# Design review: an antibody Fv against a Bacillota HEAT repeat protein

The binder, an antibody Fv, covers a mostly helical surface of a HEAT repeat domain-containing protein from Bacillota. Tyrosines, leucines and histidines lie there among charged and polar side chains. All structures and binding outcomes described here are computed rather than measured.

Target: MEQHDLSKIQKLQEKGKSDKIIKYLSSSDDTVVVAALEALSRIKDEDSVNSIAHMIDNPDPKIRVEAAKALGSIGTEYAKTYLLHRLNAEQDETVKAAIKEALHTLAEHH

Starting design: VH: EVTLKESGPALVKPTQTLTLTCTFSGFSLTTDIMGVGWIRQPPGKALEWLANIMWNDIEYYNPSLKNRLTISKDTSKNQVVLTMTNMDPVDTATYYCARILFFRLDVWGQGTMVTVSS VL: DIQMTQSPSSLSASVGDRVTITCLASEDILFILAWYQQKPGKAPKLLIYAASKLQSGVPSRFSGSGSGTDYTLTISSLQPEDFATYYCQQRILVPWTFGGGTKVEIK

Co-folded model of the target and the binder:
Amino acid sequence: MEQHDLSKIQKLQEKGKSDKIIKYLSSSDDTVVVAALEALSRIKDEDSVNSIAHMIDNPDPKIRVEAAKALGSIGTEYAKTYLLHRLNAEQDETVKAAIKEALHTLAEHH
Amino acid sequence: EVTLKESGPALVKPTQTLTLTCTFSGFSLTTDIMGVGWIRQPPGKALEWLANIMWNDIEYYNPSLKNRLTISKDTSKNQVVLTMTNMDPVDTATYYCARILFFRLDVWGQGTMVTVSS
Amino acid sequence: DIQMTQSPSSLSASVGDRVTITCLASEDILFILAWYQQKPGKAPKLLIYAASKLQSGVPSRFSGSGSGTDYTLTISSLQPEDFATYYCQQRILVPWTFGGGTKVEIK
Repeated sequence: MEQHDLSKIQKLQEKGKSDKIIKYLSSSDDTVVVAALEALSRIKDEDSVNSIAHMIDNPDPKIRVEAAKALGSIGTEYAKTYLLHRLNAEQDETVKAAIKEALHTLAEHH
Repeated sequence: EVTLKESGPALVKPTQTLTLTCTFSGFSLTTDIMGVGWIRQPPGKALEWLANIMWNDIEYYNPSLKNRLTISKDTSKNQVVLTMTNMDPVDTATYYCARILFFRLDVWGQGTMVTVSS
Repeated sequence: DIQMTQSPSSLSASVGDRVTITCLASEDILFILAWYQQKPGKAPKLLIYAASKLQSGVPSRFSGSGSGTDYTLTISSLQPEDFATYYCQQRILVPWTFGGGTKVEIK
């Protein structure tokens, strides 16, 4: 099941099917959610960025960490803005560290 | 062209509430990553950030003043309103509103001078 | 709160001089820093954002650099219209604090 979903996400990414990948963000399997976040961060269209930005407010701090990494990988002023908003509201120290690392990655590419 | 203009009273007595309106044109607060901020500058002194309101209704306040500040927007009028309670002579300053774009204050109003005296 | 220490507080310079202004943050601000120019009686004007990126319409003699806690605004060849007060601002963490300002005066 998990291996099948990961393979599907990769194929959908190659075809740029962000609308179908977004549905995997609701998976109960964290590995599938992380793969979907990574795939959407490579597509970088408006729907992908918006769906990743929504996940930065996820109640699970592990998912927020992965959403921060995905936004850092996108590398736009848009992604940077969402990271800054979350940093100022975030209370989990591990998530704060991940957000700062993502912001550092964006700064290195300027 | 993006413009912002501050309006409100030039003179306020101590303990009164100050209400300032920022009227803007050339952008909308319904557009992602846009906002309006308020900054003040006492005569001859440095700039001090007060508050922001963003397109998604998130409000930010300077913690040193947050019990005294309220910011709101009326997107139908292209206006942002700042209210500051319990005014004191040390609050005498020029008050600016400015557009926020991608976390930068890229266009500023001309400012309005507010004097607090008895 | 992140403190922004700006130096010098004032300087005197001649047209054509290279001018350097520094801004020291009390902790790492990850390039989330802007520079503003303000002339007497006027609103501030954005010059530099993200520590080094030039705002549209700003002359190329203005440049920004730095990393971590130490940031610099440079005017490569001072012009008559550049005599003003300059402020830095960090926007990584609330409160979004300004430096104390640097007044650049004609010698």

Numbering runs sequentially along each chain rather than by an antibody scheme. At the start, the heavy chain covers the target from Glu77 to His85, while the light chain overlaps that stretch and extends to Leu87, Asn88 and the region from Lys100 to His110. Each mutant is built on and compared with the baseline, the best design so far.

## 1. Heavy-chain M54F and light-chain S52T

Following heavy-chain M54F and light-chain S52T, the target is predicted to be bound better than by the starting design. In CDR-H2, Phe54 lies against target His85 as methionine did, and a flat ring may suit that imidazole better. In CDR-L2, Thr52 gives up serine's hydrogen bond to target His110. Heavy-chain Tyr60 also gains contact with target Asn88. Neither replacement is tested alone, and both enter the baseline.

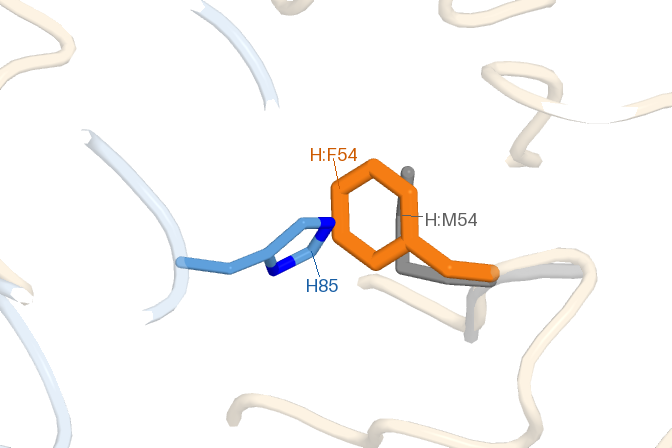
Heavy-chain M54F beside target His85, with the old side chain gray, the new one orange and the target blue. Throughout, dashed lines are the polar contacts of just the one model drawn; only those that persist from model to model count as bonds in the text.

## 2. Heavy-chain R104A and light-chain A50T

The computed effect of heavy-chain R104A and light-chain A50T on binding is negative. Alanine removes the CDR-H3 salt bridge to target Glu77, and nearby heavy-chain Phe102 loses its packing against target Tyr78. Position 50 in CDR-L2 only grazes the target with either side chain. The lost charge pair is the likelier cause, and the baseline stays.

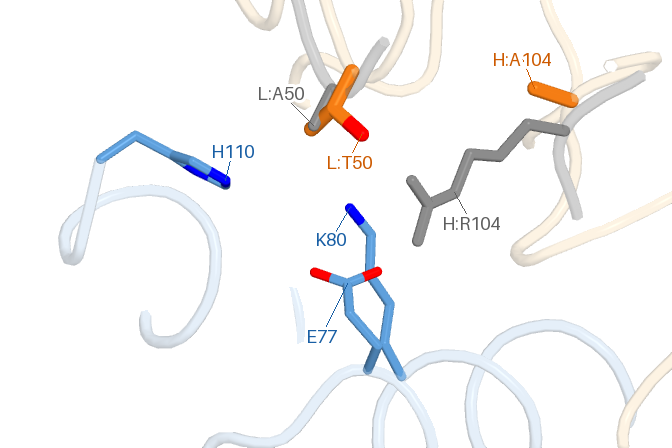
Light-chain A50T and heavy-chain R104A with target Glu77, Lys80 and His110.

## 3. Heavy-chain D32S/I33F

Relative to the baseline, heavy-chain D32S/I33F makes the modelled interaction neither stronger nor weaker. In CDR-H1, Asp32 is only marginally engaged, and serine makes no lasting contact. Phe33 keeps isoleucine's contacts with target Tyr78 and Thr81 and adds Tyr82, which heavy-chain Trp55 gives up. The exchange may simply cancel out, and neither replacement is kept.

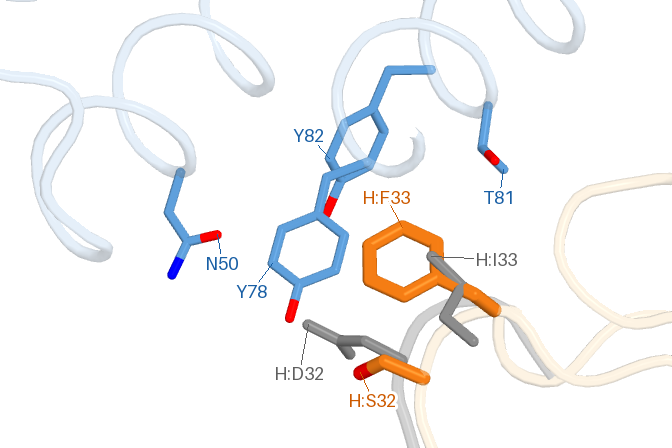
Heavy-chain D32S/I33F with target Asn50, Tyr78, Thr81 and Tyr82.

## 4. Heavy-chain F54N and light-chain L30R

For heavy-chain F54N with light-chain L30R, predicted binding worsens sharply. No reliable pose emerges, so any explanation rests on the old contacts. Asparagine removes the ring beside target His85. In CDR-L1, Leu30 rests against target Lys100 and Leu103, where arginine would bring a positive charge near the lysine. Either could hurt, and both are dropped.

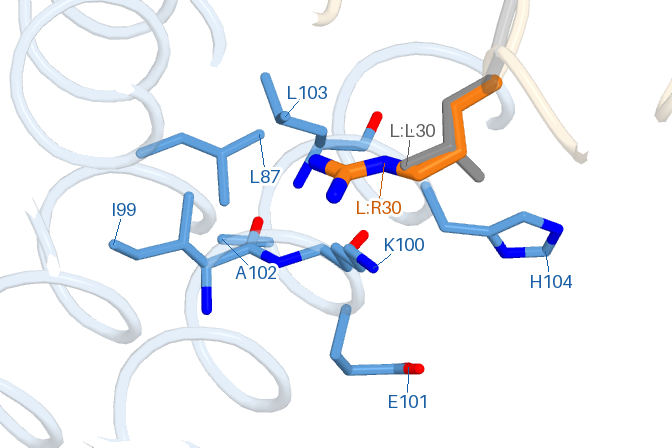
Light-chain L30R, overlaid on the baseline pose, near target Lys100, Leu103 and His104.

## 5. Light-chain L30F/K53N

Upon light-chain L30F/K53N, the complex is predicted to form far less readily, and its geometry is uncertain. Phenylalanine keeps position 30 hydrophobic but may be too bulky beside target Lys100 and Leu103. Asparagine shortens the CDR-L2 side chain that lies against target His110. The baseline is unchanged.

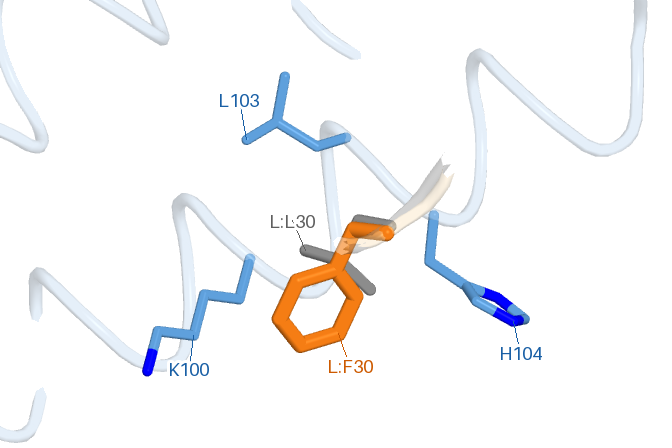
Light-chain L30F, overlaid on the baseline pose, with target Lys100, Leu103 and His104.

## 6. Heavy-chain Y60H/F102E

Heavy-chain Y60H/F102E is expected to lower affinity greatly. The mutant cannot be placed reliably and is set aside. In the baseline, Tyr60 of CDR-H2 hydrogen-bonds to target His85, and Phe102 of CDR-H3 covers target Glu77 and Tyr78. Glutamate would replace that ring with a negative charge beside another, a plausible source of repulsion.

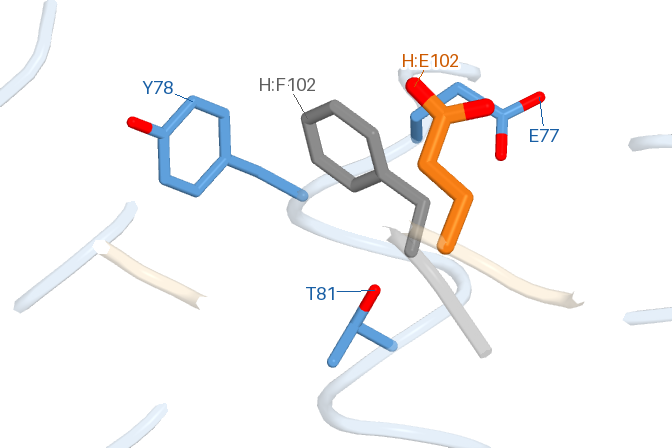
Heavy-chain F102E, overlaid on the baseline pose, with target Glu77, Tyr78 and Thr81.

## 7. Heavy-chain D32V/I33A

Following heavy-chain D32V/I33A, the target is predicted to be bound better than by the baseline. Val32 sits against target Tyr78, which aspartate only brushed. Ala33 retains Tyr78 but no longer reaches target Thr81. Two compact nonpolar side chains may accommodate the tyrosine ring well, and the pair is carried forward.

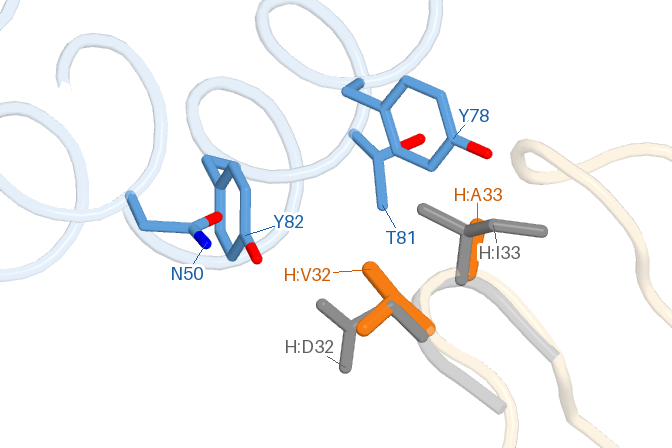
Heavy-chain D32V/I33A with target Asn50, Tyr78, Thr81 and Tyr82.

## 8. Heavy-chain F54P/F102L

The predicted effect of heavy-chain F54P/F102L on binding is strongly negative. Pro54 still meets target His85, and Leu102 still meets target Glu77 and Tyr78, but two aromatic rings are gone and proline may distort CDR-H2. Heavy-chain Ile58 loses target His85, while light-chain Leu30 and Ile92 lose target Lys100 and Leu87, respectively. New light-chain contacts with target His110 apparently fail to compensate, so the baseline stands.

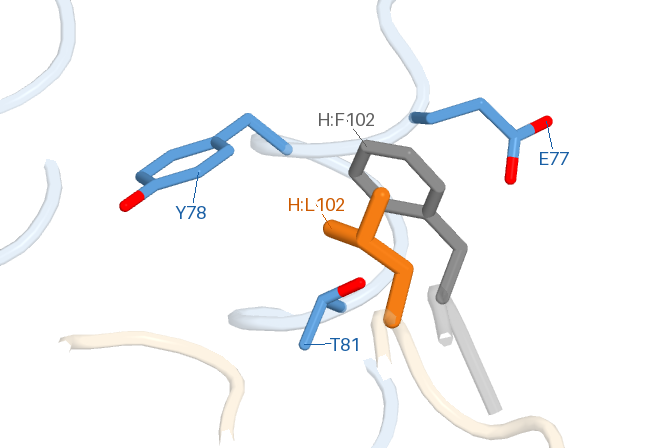
Heavy-chain F102L with target Glu77, Tyr78 and Thr81.

## 9. Heavy-chain F102W and light-chain L93Q

Relative to the baseline, heavy-chain F102W with light-chain L93Q makes the computed interaction much weaker. Trp102 keeps target Glu77 and Tyr78 but may crowd heavy-chain Ala33, which loses Tyr78. In CDR-L3, Gln93 abandons leucine's hydrophobic contact with target Leu87 and merely skims Asn88. Light-chain Leu30 also loses target Leu103. Neither replacement is retained.

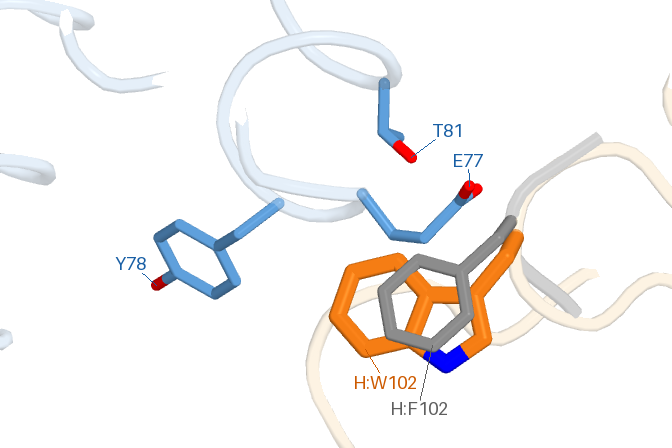
Heavy-chain F102W with target Glu77, Tyr78 and Thr81.

## 10. Light-chain R91Y/I92L

For light-chain R91Y/I92L, predicted binding improves. Position 91 in CDR-L3 remains at the fringe of target Leu84. Leu92, like isoleucine, rests on target Leu87 and makes a backbone hydrogen bond to Asn88. These unchanged contacts do not explain the gain. Both replacements join the baseline.

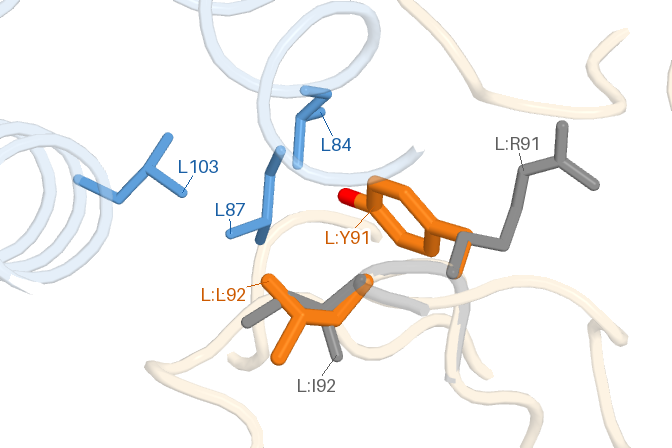
Light-chain R91Y/I92L with target Leu84, Leu87 and Leu103.

## 11. Heavy-chain Y60Q and light-chain V94S

Upon heavy-chain Y60Q and light-chain V94S, the complex is predicted to form about as readily as before. Gln60 loses tyrosine's hydrogen bond and packing with target His85 and only brushes Asn88. Ser94 loses valine's packing against target Asn88 but preserves the backbone hydrogen bond. Both original side chains therefore seem replaceable, although the baseline keeps them.

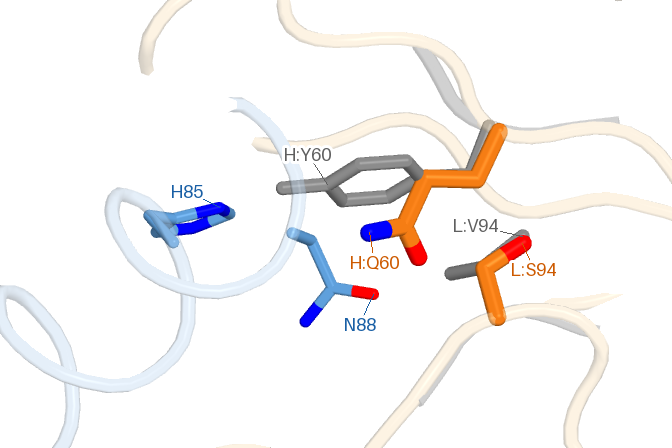
Heavy-chain Y60Q and light-chain V94S with target His85 and Asn88.

## 12. Heavy-chain W55L and light-chain L30H

Heavy-chain W55L with light-chain L30H is expected to lower affinity steeply, and yields no dependable pose. In the baseline, Trp55 of CDR-H2 spans target Thr81, Tyr82 and His85, an area leucine probably cannot cover. His30 would put a polar ring beside target Lys100 and Leu103. Mutants 4 and 5 also replace light-chain Leu30 and fare similarly, which implicates that position without isolating it. The baseline stays.

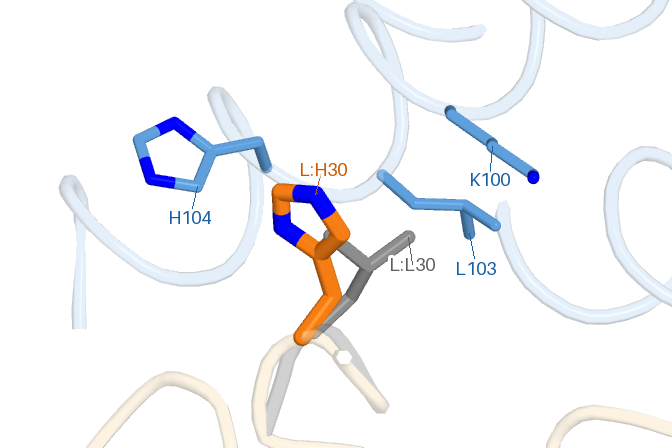
Light-chain L30H, overlaid on the baseline pose, with target Lys100, Leu103 and His104.

## 13. Heavy-chain F102G and light-chain F31L

Following heavy-chain F102G and light-chain F31L, the target is predicted to be bound worse than by the baseline. Glycine forfeits the packing against target Glu77 and Tyr78, whereas Leu31 in CDR-L1 maintains contact with target Ala107. The missing CDR-H3 ring is the more evident liability, and neither replacement is kept.

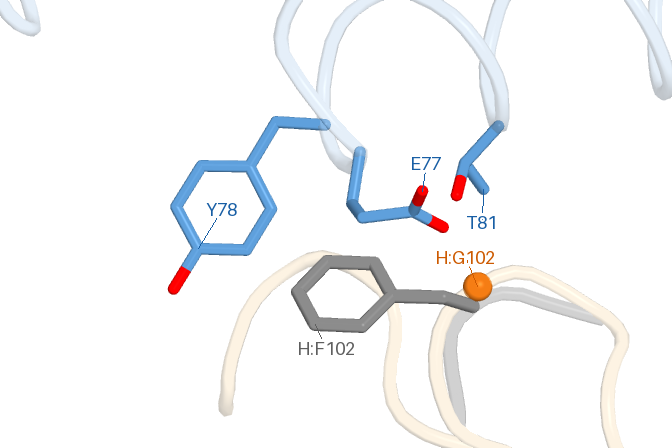
Heavy-chain F102G with target Glu77, Tyr78 and Thr81.

## 14. Heavy-chain N56D/F102G

The modelled effect of heavy-chain N56D/F102G on binding is strongly negative. Gly102 again loses the ring's contacts, while position 56 in CDR-H2 scarcely reaches target His85 as either residue. The larger drop than in mutant 13 could reflect a cost of the added charge, but the contacts do not account for it. The baseline is retained.

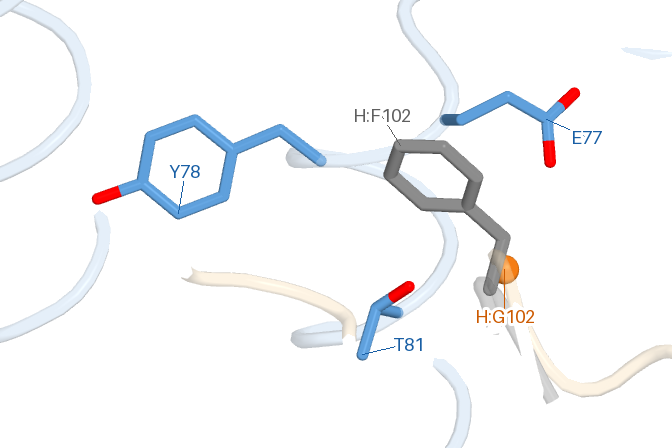
Heavy-chain F102G beside target Glu77, Tyr78 and Thr81.

## 15. Heavy-chain W55N and light-chain A50Q

Relative to the baseline, heavy-chain W55N with light-chain A50Q leaves the predicted interaction about as strong. Asn55 relinquishes tryptophan's contacts with target Thr81, Tyr82 and His85. Gln50 gains packing and a hydrogen bond with target Lys80, although light-chain Lys53 now lies near that like charge. The gain may offset the loss, or Trp55 may matter less than its footprint suggests. Neither replacement is adopted.

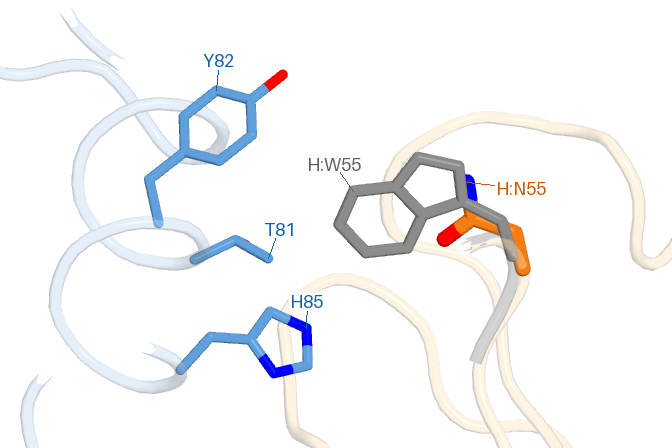
Heavy-chain W55N with target Thr81, Tyr82 and His85.

## The final design and what the target wants

Mutant 10 is the best overall, with a confidently modelled interface and far better predicted binding than the start. It carries heavy-chain D32V/I33A/M54F and light-chain S52T/R91Y/I92L.

Final design: VH: EVTLKESGPALVKPTQTLTLTCTFSGFSLTTVAMGVGWIRQPPGKALEWLANIFWNDIEYYNPSLKNRLTISKDTSKNQVVLTMTNMDPVDTATYYCARILFFRLDVWGQGTMVTVSS VL: DIQMTQSPSSLSASVGDRVTITCLASEDILFILAWYQQKPGKAPKLLIYAATKLQSGVPSRFSGSGSGTDYTLTISSLQPEDFATYYCQQYLLVPWTFGGGTKVEIK

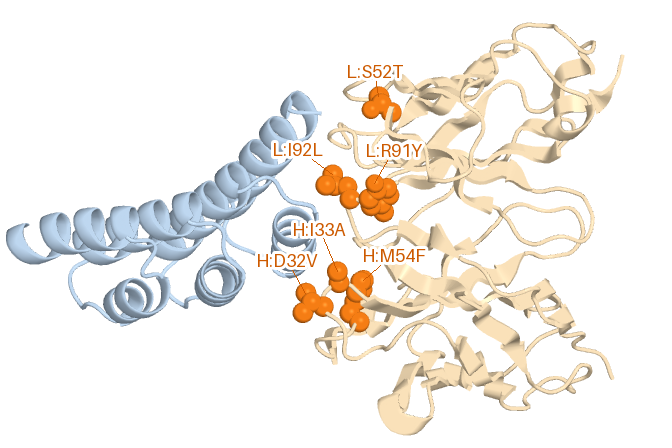
The final complex, with the target pale blue, the binder pale orange and side chains that differ from the start as orange spheres.

Because replacements come in pairs, preferences at single positions are inferences. On the heavy chain, the predictions favor Phe102 over target Glu77 and Tyr78, Arg104 paired with that glutamate, small nonpolar residues at 32 and 33, and Phe54 against target His85. Heavy-chain Phe103 contacts target Thr81, Leu84 and His85 but is untested.

On the light chain, they favor Leu30 against target Lys100 and Leu103, Tyr91 together with leucines at 92 and 93 that cover target Leu87, and backbone hydrogen bonds from 92 and 94 to target Asn88.

Polar side chains appear tolerable at heavy-chain 60 with light-chain 94, and at heavy-chain 55 with light-chain 50. The predictions argue against removing the salt bridge, putting asparagine or proline at heavy-chain 54, and above all replacing heavy-chain Phe102 or light-chain Leu30, since every mutant that changes either is expected to bind more weakly.